A tryptophan on a strand, with tyrosines on the strands nearby, was the landmark of this site on zymogen granule protein 16 homolog B from Eulipotyphla. A 66-residue minibinder lay against it with two helices. All structures and binding effects came from evaluating computer models, and none was measured.

Target sequence: MLLWLSVLLCSGACWAGELLGAGGGWYFNSPPDNTNDITAIEASFGDAGLMKSIRLRFGSAWGPKYGVEGGRTQTFVLQPGEHVTSVYGSGKAFIRYLVFYTDQGRWFPFGKEEGNTFTAQGDLSGKVLTGVFGQHRLLGITGIGFQWDYPLVQPAADDNNNNNNDNNNNNDDGDQEPSTTGE

Starting binder: LHKISESELVKLMHKMGKMANKILENAEDHDHDGEGSKKSKKLVKAARKIFKAAMEAMKELLAAQQ

Each round made replacements in the incumbent, the best binder up to that point, and was judged against it.

## Round 1: K45Y+K49L+M55E

On helix 2, K45 grazed target N167 to N169, K49 grazed target N167, and M55 rested on target D103. It would seem that K45Y+K49L+M55E lowered predicted affinity, and the incumbent stayed. No reliable pose emerged. A glutamate beside the target's aspartate may have been repelled, but no replacement was tested separately.

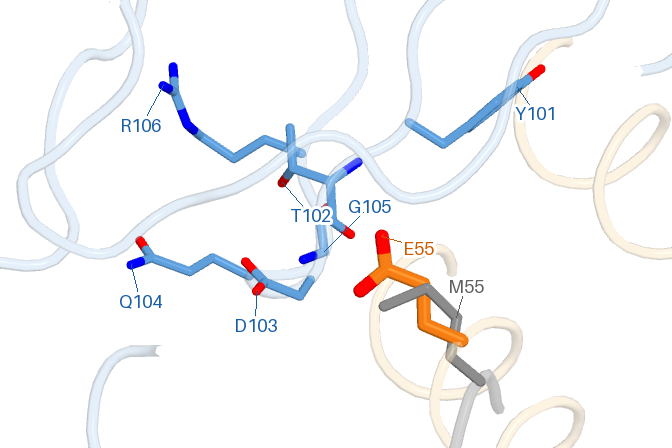
M55E overlaid on the earlier pose near target D103, with the old side chain gray, the new one orange and target residues blue. These views use one predicted model apiece and draw its polar contacts as dashes; the text counts only contacts that most of the models share.

## Round 2: V10I+K18R+R48F

On helix 1, V10 sat against target S86, Y88, T119 and Q121, and K18 formed a salt bridge with target E113. R48, on helix 2, lay against target G105 and the like-charged R106. Per the model, V10I+K18R+R48F probably impaired recognition, so it was dropped. The variant could not be placed with confidence, leaving the cause open.

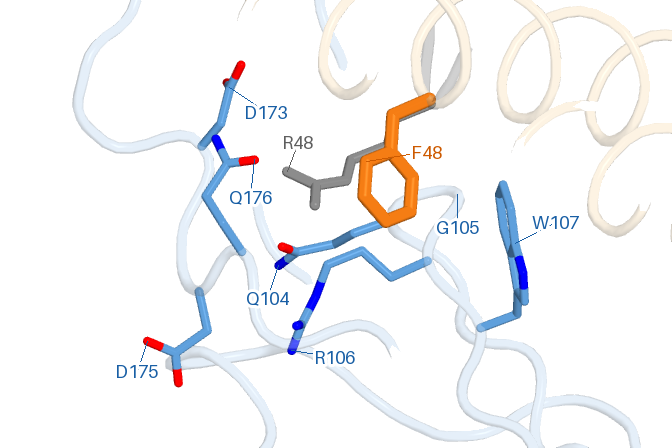
R48F overlaid on the earlier pose near target G105, R106 and W107.

## Round 3: F51M

F51, on helix 2, leaned on target Y101, G105 and W107. When F51M was introduced, predicted binding improved greatly, and the variant became the incumbent. Methionine kept the same partners, while the pose shifted and binder E6 lost its hydrogen bond to the backbone of target L124. A flexible chain probably fitted among the target's aromatics better than a rigid ring.

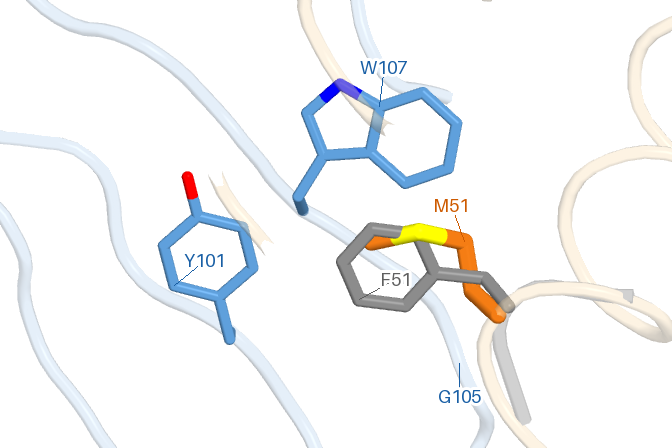
F51M beside target Y101, G105 and W107, with the old binder overlaid on the new pose.

## Round 4: E6A

E6, early in helix 1, now rested on target Q121. It would seem that E6A left predicted affinity about where it was, and the incumbent stood. Alanine still touched Q121 in a shifted pose, suggesting that the carboxylate contributed little.

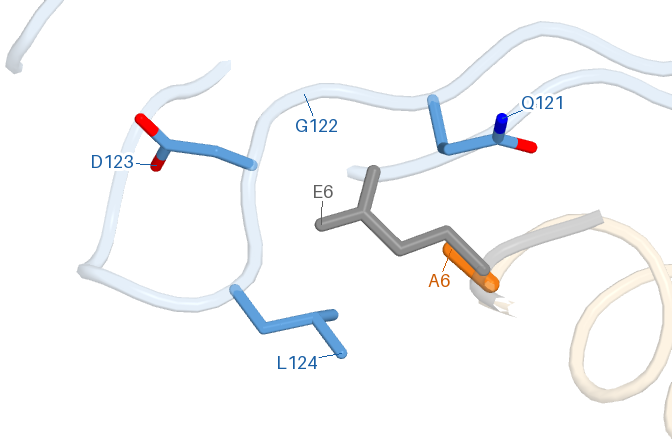
E6A beside target Q121 to L124.

## Round 5: R48H

R48 still lay against target G105 and R106, positive charge beside positive charge. Per the model, R48H probably impaired recognition severely, and it was discarded. No dependable pose was found. Removing the charge was evidently not enough, and a short, rigid ring may have suited this spot poorly.

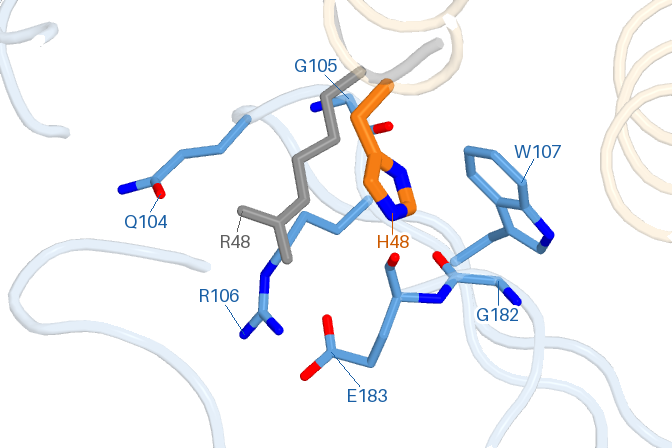
R48H overlaid on the earlier pose near target G105, R106 and W107.

## Round 6: E6L+N21T+M51L

E6 touched target Q121, N21 on helix 1 hydrogen-bonded to target W107, and M51 contacted target Y101, G105 and W107. When E6L+N21T+M51L was introduced, predicted binding declined sharply, and the incumbent remained. L6 added target L124, but T21 only brushed W107, L51 missed Y101, and binder V10 lost Q121. Looser contact with the aromatics was a plausible cause, though no replacement was isolated.

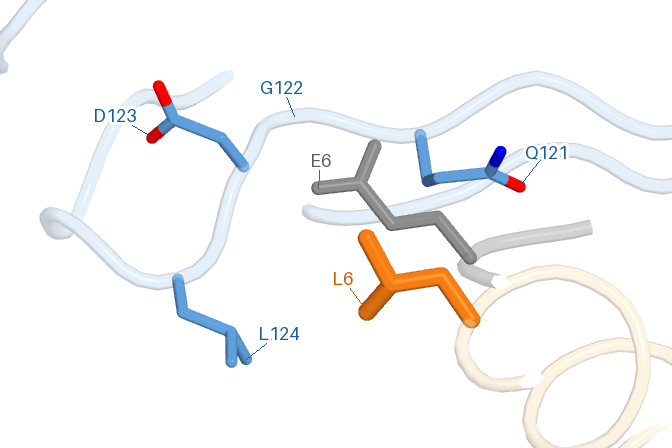
E6L beside target Q121 to L124.

## Round 7: K18R

In the incumbent, K18 only grazed target E113. It would seem that K18R lowered predicted affinity, so lysine stayed. Arginine did form a salt bridge with E113, but the pose shifted and binder R48 came off target G105. The ion pair may have cost more in overall fit than it returned.

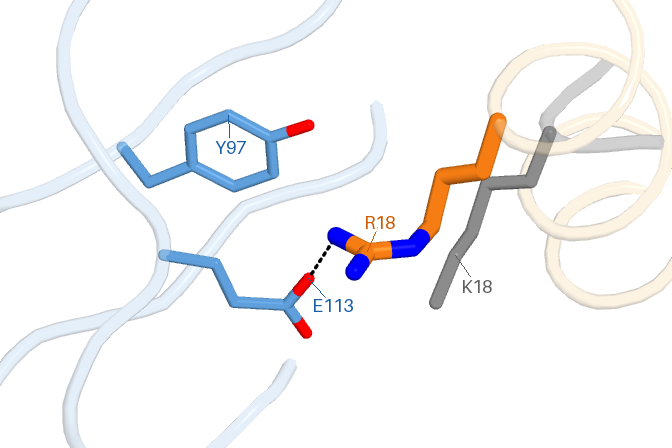
K18R beside target Y97 and E113.

## Round 8: L62V

L62, late in helix 2, lay against target L124. Per the model, L62V probably impaired recognition, and it was set aside. Valine still reached L124, as did binder E6 in the shifted pose. The shorter side chain perhaps covered the target's leucine less well, and valine also favors helices less.

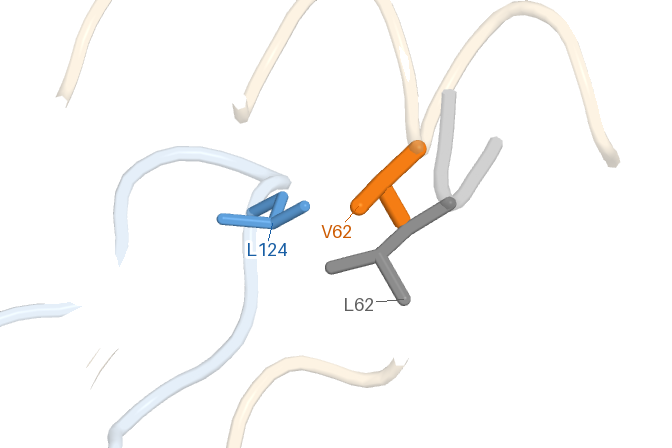
L62V beside target L124.

## Round 9: S7Q+V10I+N21H

Along helix 1, S7 hydrogen-bonded to target T119, V10 nestled among target S86, Y88, T119 and Q121, and N21 hydrogen-bonded to target W107. When S7Q+V10I+N21H was introduced, predicted binding fell steeply, and the incumbent was kept. The model settled on no convincing pose. All three side chains had grown, so crowding was possible. V10I had also featured in round 2, but was never tested alone.

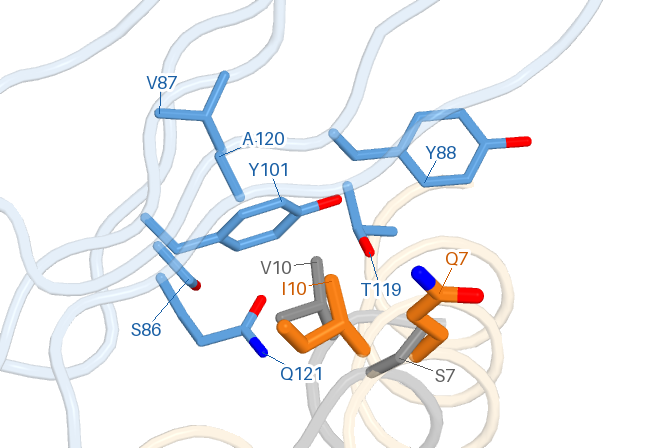
V10I and S7Q near target S86, Y88, T119 and Q121.

## Round 10: E28K

E28, on helix 1, had no steady partner on the target. It would seem that E28K left predicted affinity roughly unchanged, and it was not adopted. The pose shifted, but lysine found no lasting contact either, so charge here probably mattered little.

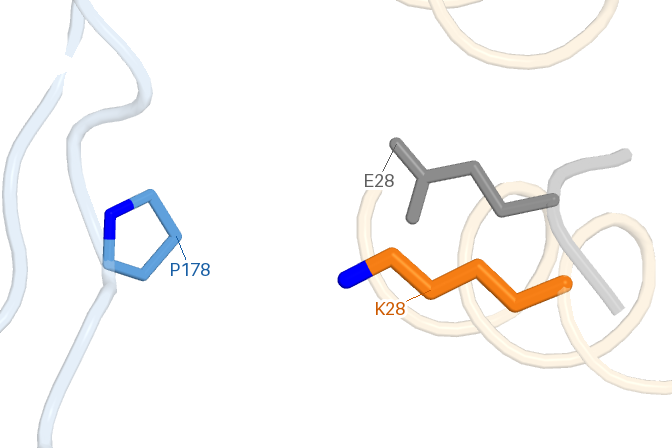
E28K with target P178.

## Round 11: E8D

E8, on helix 1, made no lasting contact with the target. Per the model, E8D probably enhanced recognition, and it was carried forward. Aspartate had no steady partner either, the pose shifted, and binder K11 loosened from target T119. The contacts did not explain the gain.

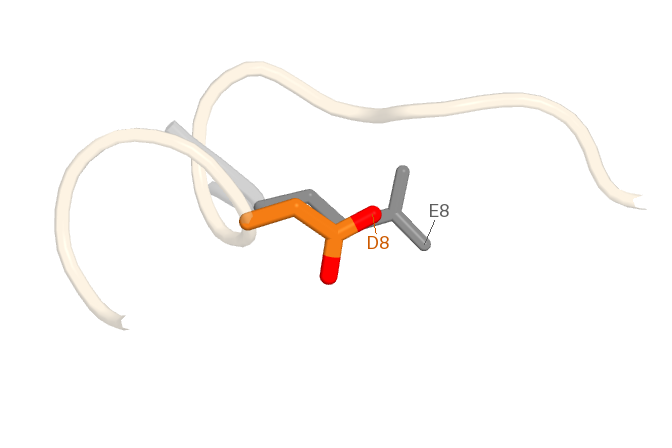
E8D, with no target residue close enough to be drawn.

## Round 12: K11R+G17S+R48Q

On helix 1, K11 skimmed target Y88 and T119, and G17 skimmed target W107. R48 lay against the like-charged target R106 and hydrogen-bonded to target T180. When K11R+G17S+R48Q was introduced, predicted binding improved, making this the incumbent.

In a shifted pose, R11 settled on Y88 and T119 and hydrogen-bonded to target T117. S17 fitted against target Y101 and W107, hydrogen-bonding to the tyrosine. Q48 rested on target G105 and R106, neutral yet flexible, unlike the rings tried there earlier. Added hydrogen bonds, a filled gap and relieved repulsion could each have helped, but the credit could not be divided.

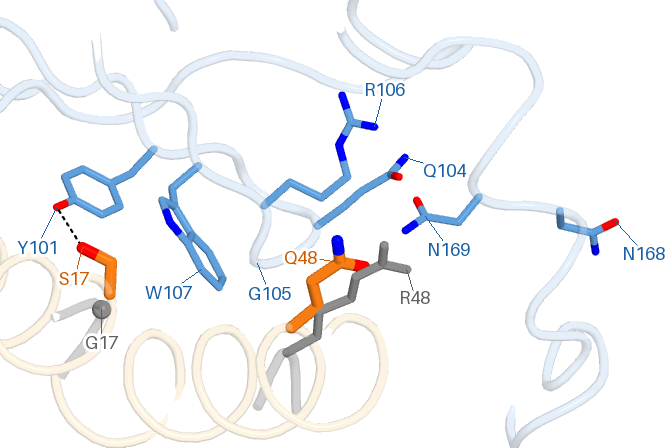
R48Q and G17S near target Y101, G105, R106 and W107.

## Round 13: E6M+N21T+M55R

E6 touched target Q121, N21 lay against and hydrogen-bonded to target W107, and M55 rested on target D103. It would seem that E6M+N21T+M55R left predicted affinity much as it was, so the incumbent stayed. M6 added target L124, T21 kept the hydrogen bond, and R55 traded D103 for a hydrogen bond to target T85. Tolerance of N21T here cast some suspicion on M51L in round 6, although the backgrounds differed.

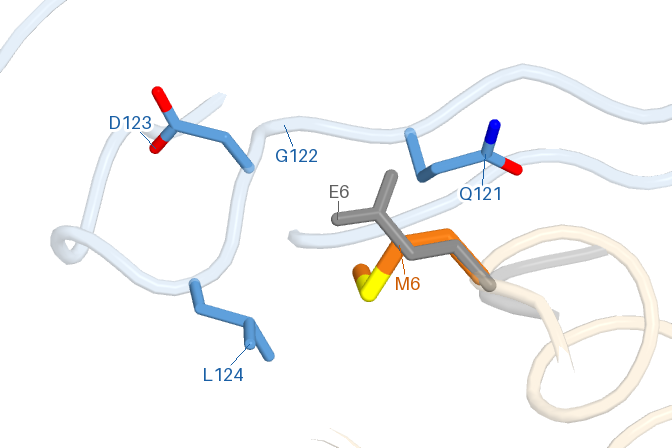
E6M beside target Q121 to L124.

## Round 14: E6Q+M13V+E56D

E6 rested on target Q121 and M13, on helix 1, on target Y101, while E56 on helix 2 had no steady partner. Per the model, E6Q+M13V+E56D probably left recognition intact, and it was not retained. Q6 added target L124, V13 kept Y101, and D56 remained unengaged. Binder H14 swapped its backbone hydrogen bond to Y101 for packing, and binder M55 left target D103. Small gains and losses may have cancelled.

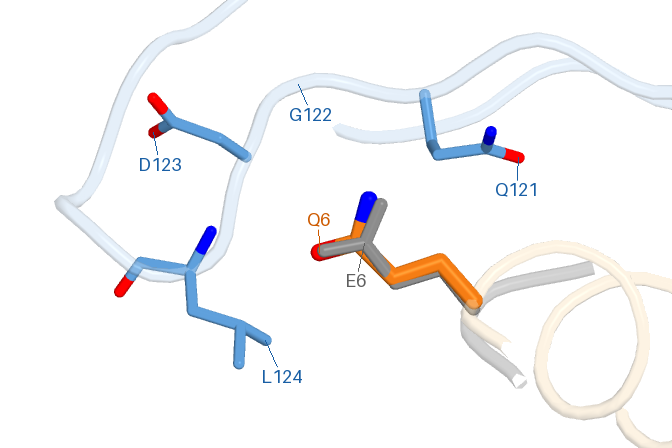
E6Q beside target Q121 to L124.

## Round 15: S7D

S7 hydrogen-bonded to target T119. When S7D was introduced, predicted binding held steady, and serine stayed. Aspartate preserved the bond and also pressed against T119, suggesting that either small polar side chain could serve the threonine's hydroxyl.

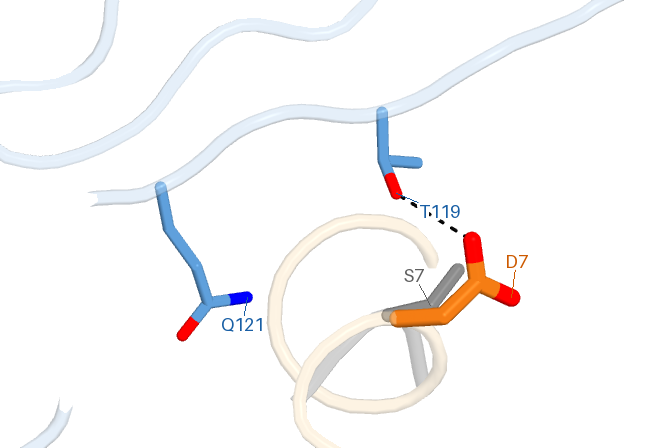
S7D beside target T119 and Q121.

## Round 16: H14F+K18Q+K45M

H14, on helix 1, lay against target Y88 and Y97, with a hydrogen bond to Y97 and a backbone one to target Y101. K18 formed a salt bridge with target E113, and K45 hydrogen-bonded to the backbone of target N165. It would seem that H14F+K18Q+K45M left predicted affinity far lower, and it was rejected. No trustworthy pose resulted. Each replacement removed a side chain's hydrogen bond or ion pair, and any of those losses might have mattered.

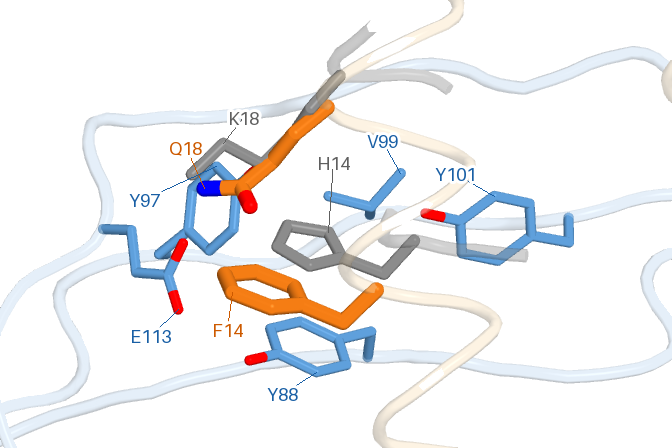
H14F and K18Q overlaid on the earlier pose near target Y88, Y97, Y101 and E113.

## Round 17: S5T

S5, in the loop before helix 1, had no steady target contact. Per the model, S5T probably left recognition intact, and the incumbent stood. Threonine also stayed clear of the target, so its extra methyl presumably had little to affect.

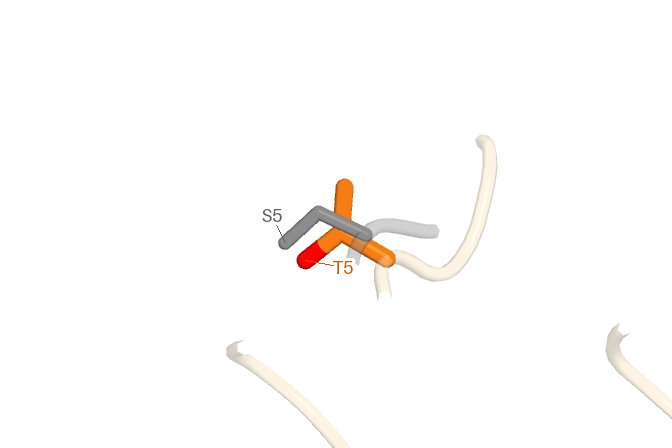
S5T, with no target residue close enough to be drawn.

## Round 18: M13F+A20I+M51V

On helix 1, M13 touched target Y101 and A20 touched target W107, while M51 contacted both and target G105. When M13F+A20I+M51V was introduced, predicted binding declined, and the incumbent held. F13 and I20 kept their partners, but V51 missed Y101, binder A47 lost W107, and binder M55 lost target D103. Valine may have been too short, or the bulkier pair may have nudged helix 2 away.

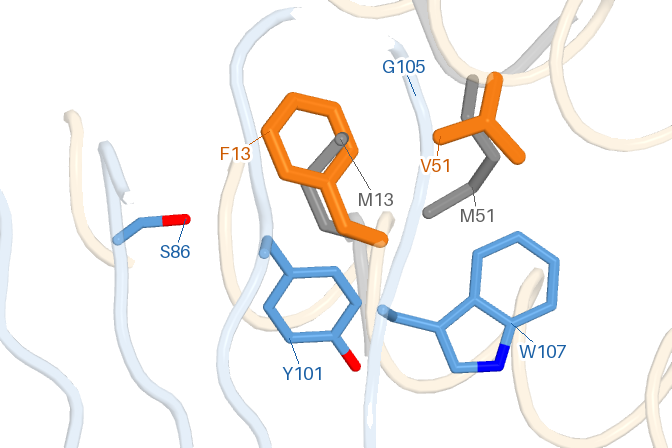
M51V and M13F near target S86, Y101, G105 and W107.

## What the predictions favored

The best design came from round 12 and carried E8D+K11R+G17S+R48Q+F51M. Its modelled interface was confident, and its predicted binding was far better than the starting binder's.

Final binder: LHKISESDLVRLMHKMSKMANKILENAEDHDHDGEGSKKSKKLVKAAQKIMKAAMEAMKELLAAQQ

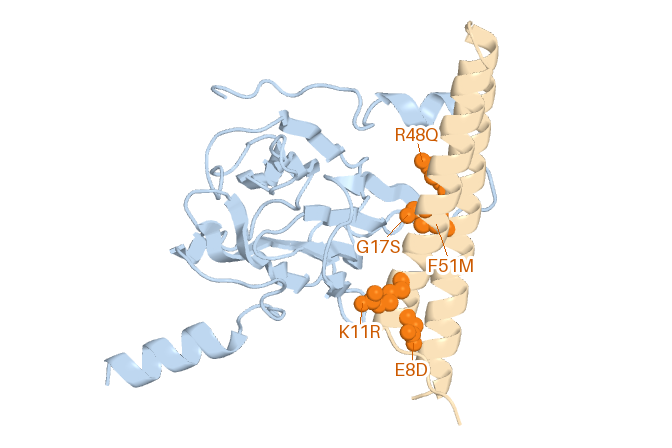
The final complex, with the target pale blue, the binder pale orange and side chains that differ from the start as orange spheres.

The predictions favored a close fit around target Y101 and W107. Methionine at binder position 51 gave the largest gain from a single replacement, while leucine and valine, tried only in combinations, fell short of Y101. Binder S17, A20, N21 and A47 surrounded the tryptophan with modest side chains. Beside target R106, the best design had a flexible, neutral glutamine at position 48.

Along helix 1, the favored arrangement placed a small polar residue at 7 against target T119, valine at 10 and arginine at 11 against target Y88 and T119, and histidine at 14 against target Y88 and Y97. Lysine was preferred to arginine at 18, facing target E113, and leucine to valine at 62, facing target L124. Aspartate at 8 helped for reasons the contacts left unclear, while binder positions 5, 6 and 28 tolerated change.

The predictions argued against histidine at 48 and, less firmly because other replacements came along, against phenylalanine at 48, branched side chains at 51, isoleucine at 10, and removing the polar contacts of binder H14, K18 and K45 together.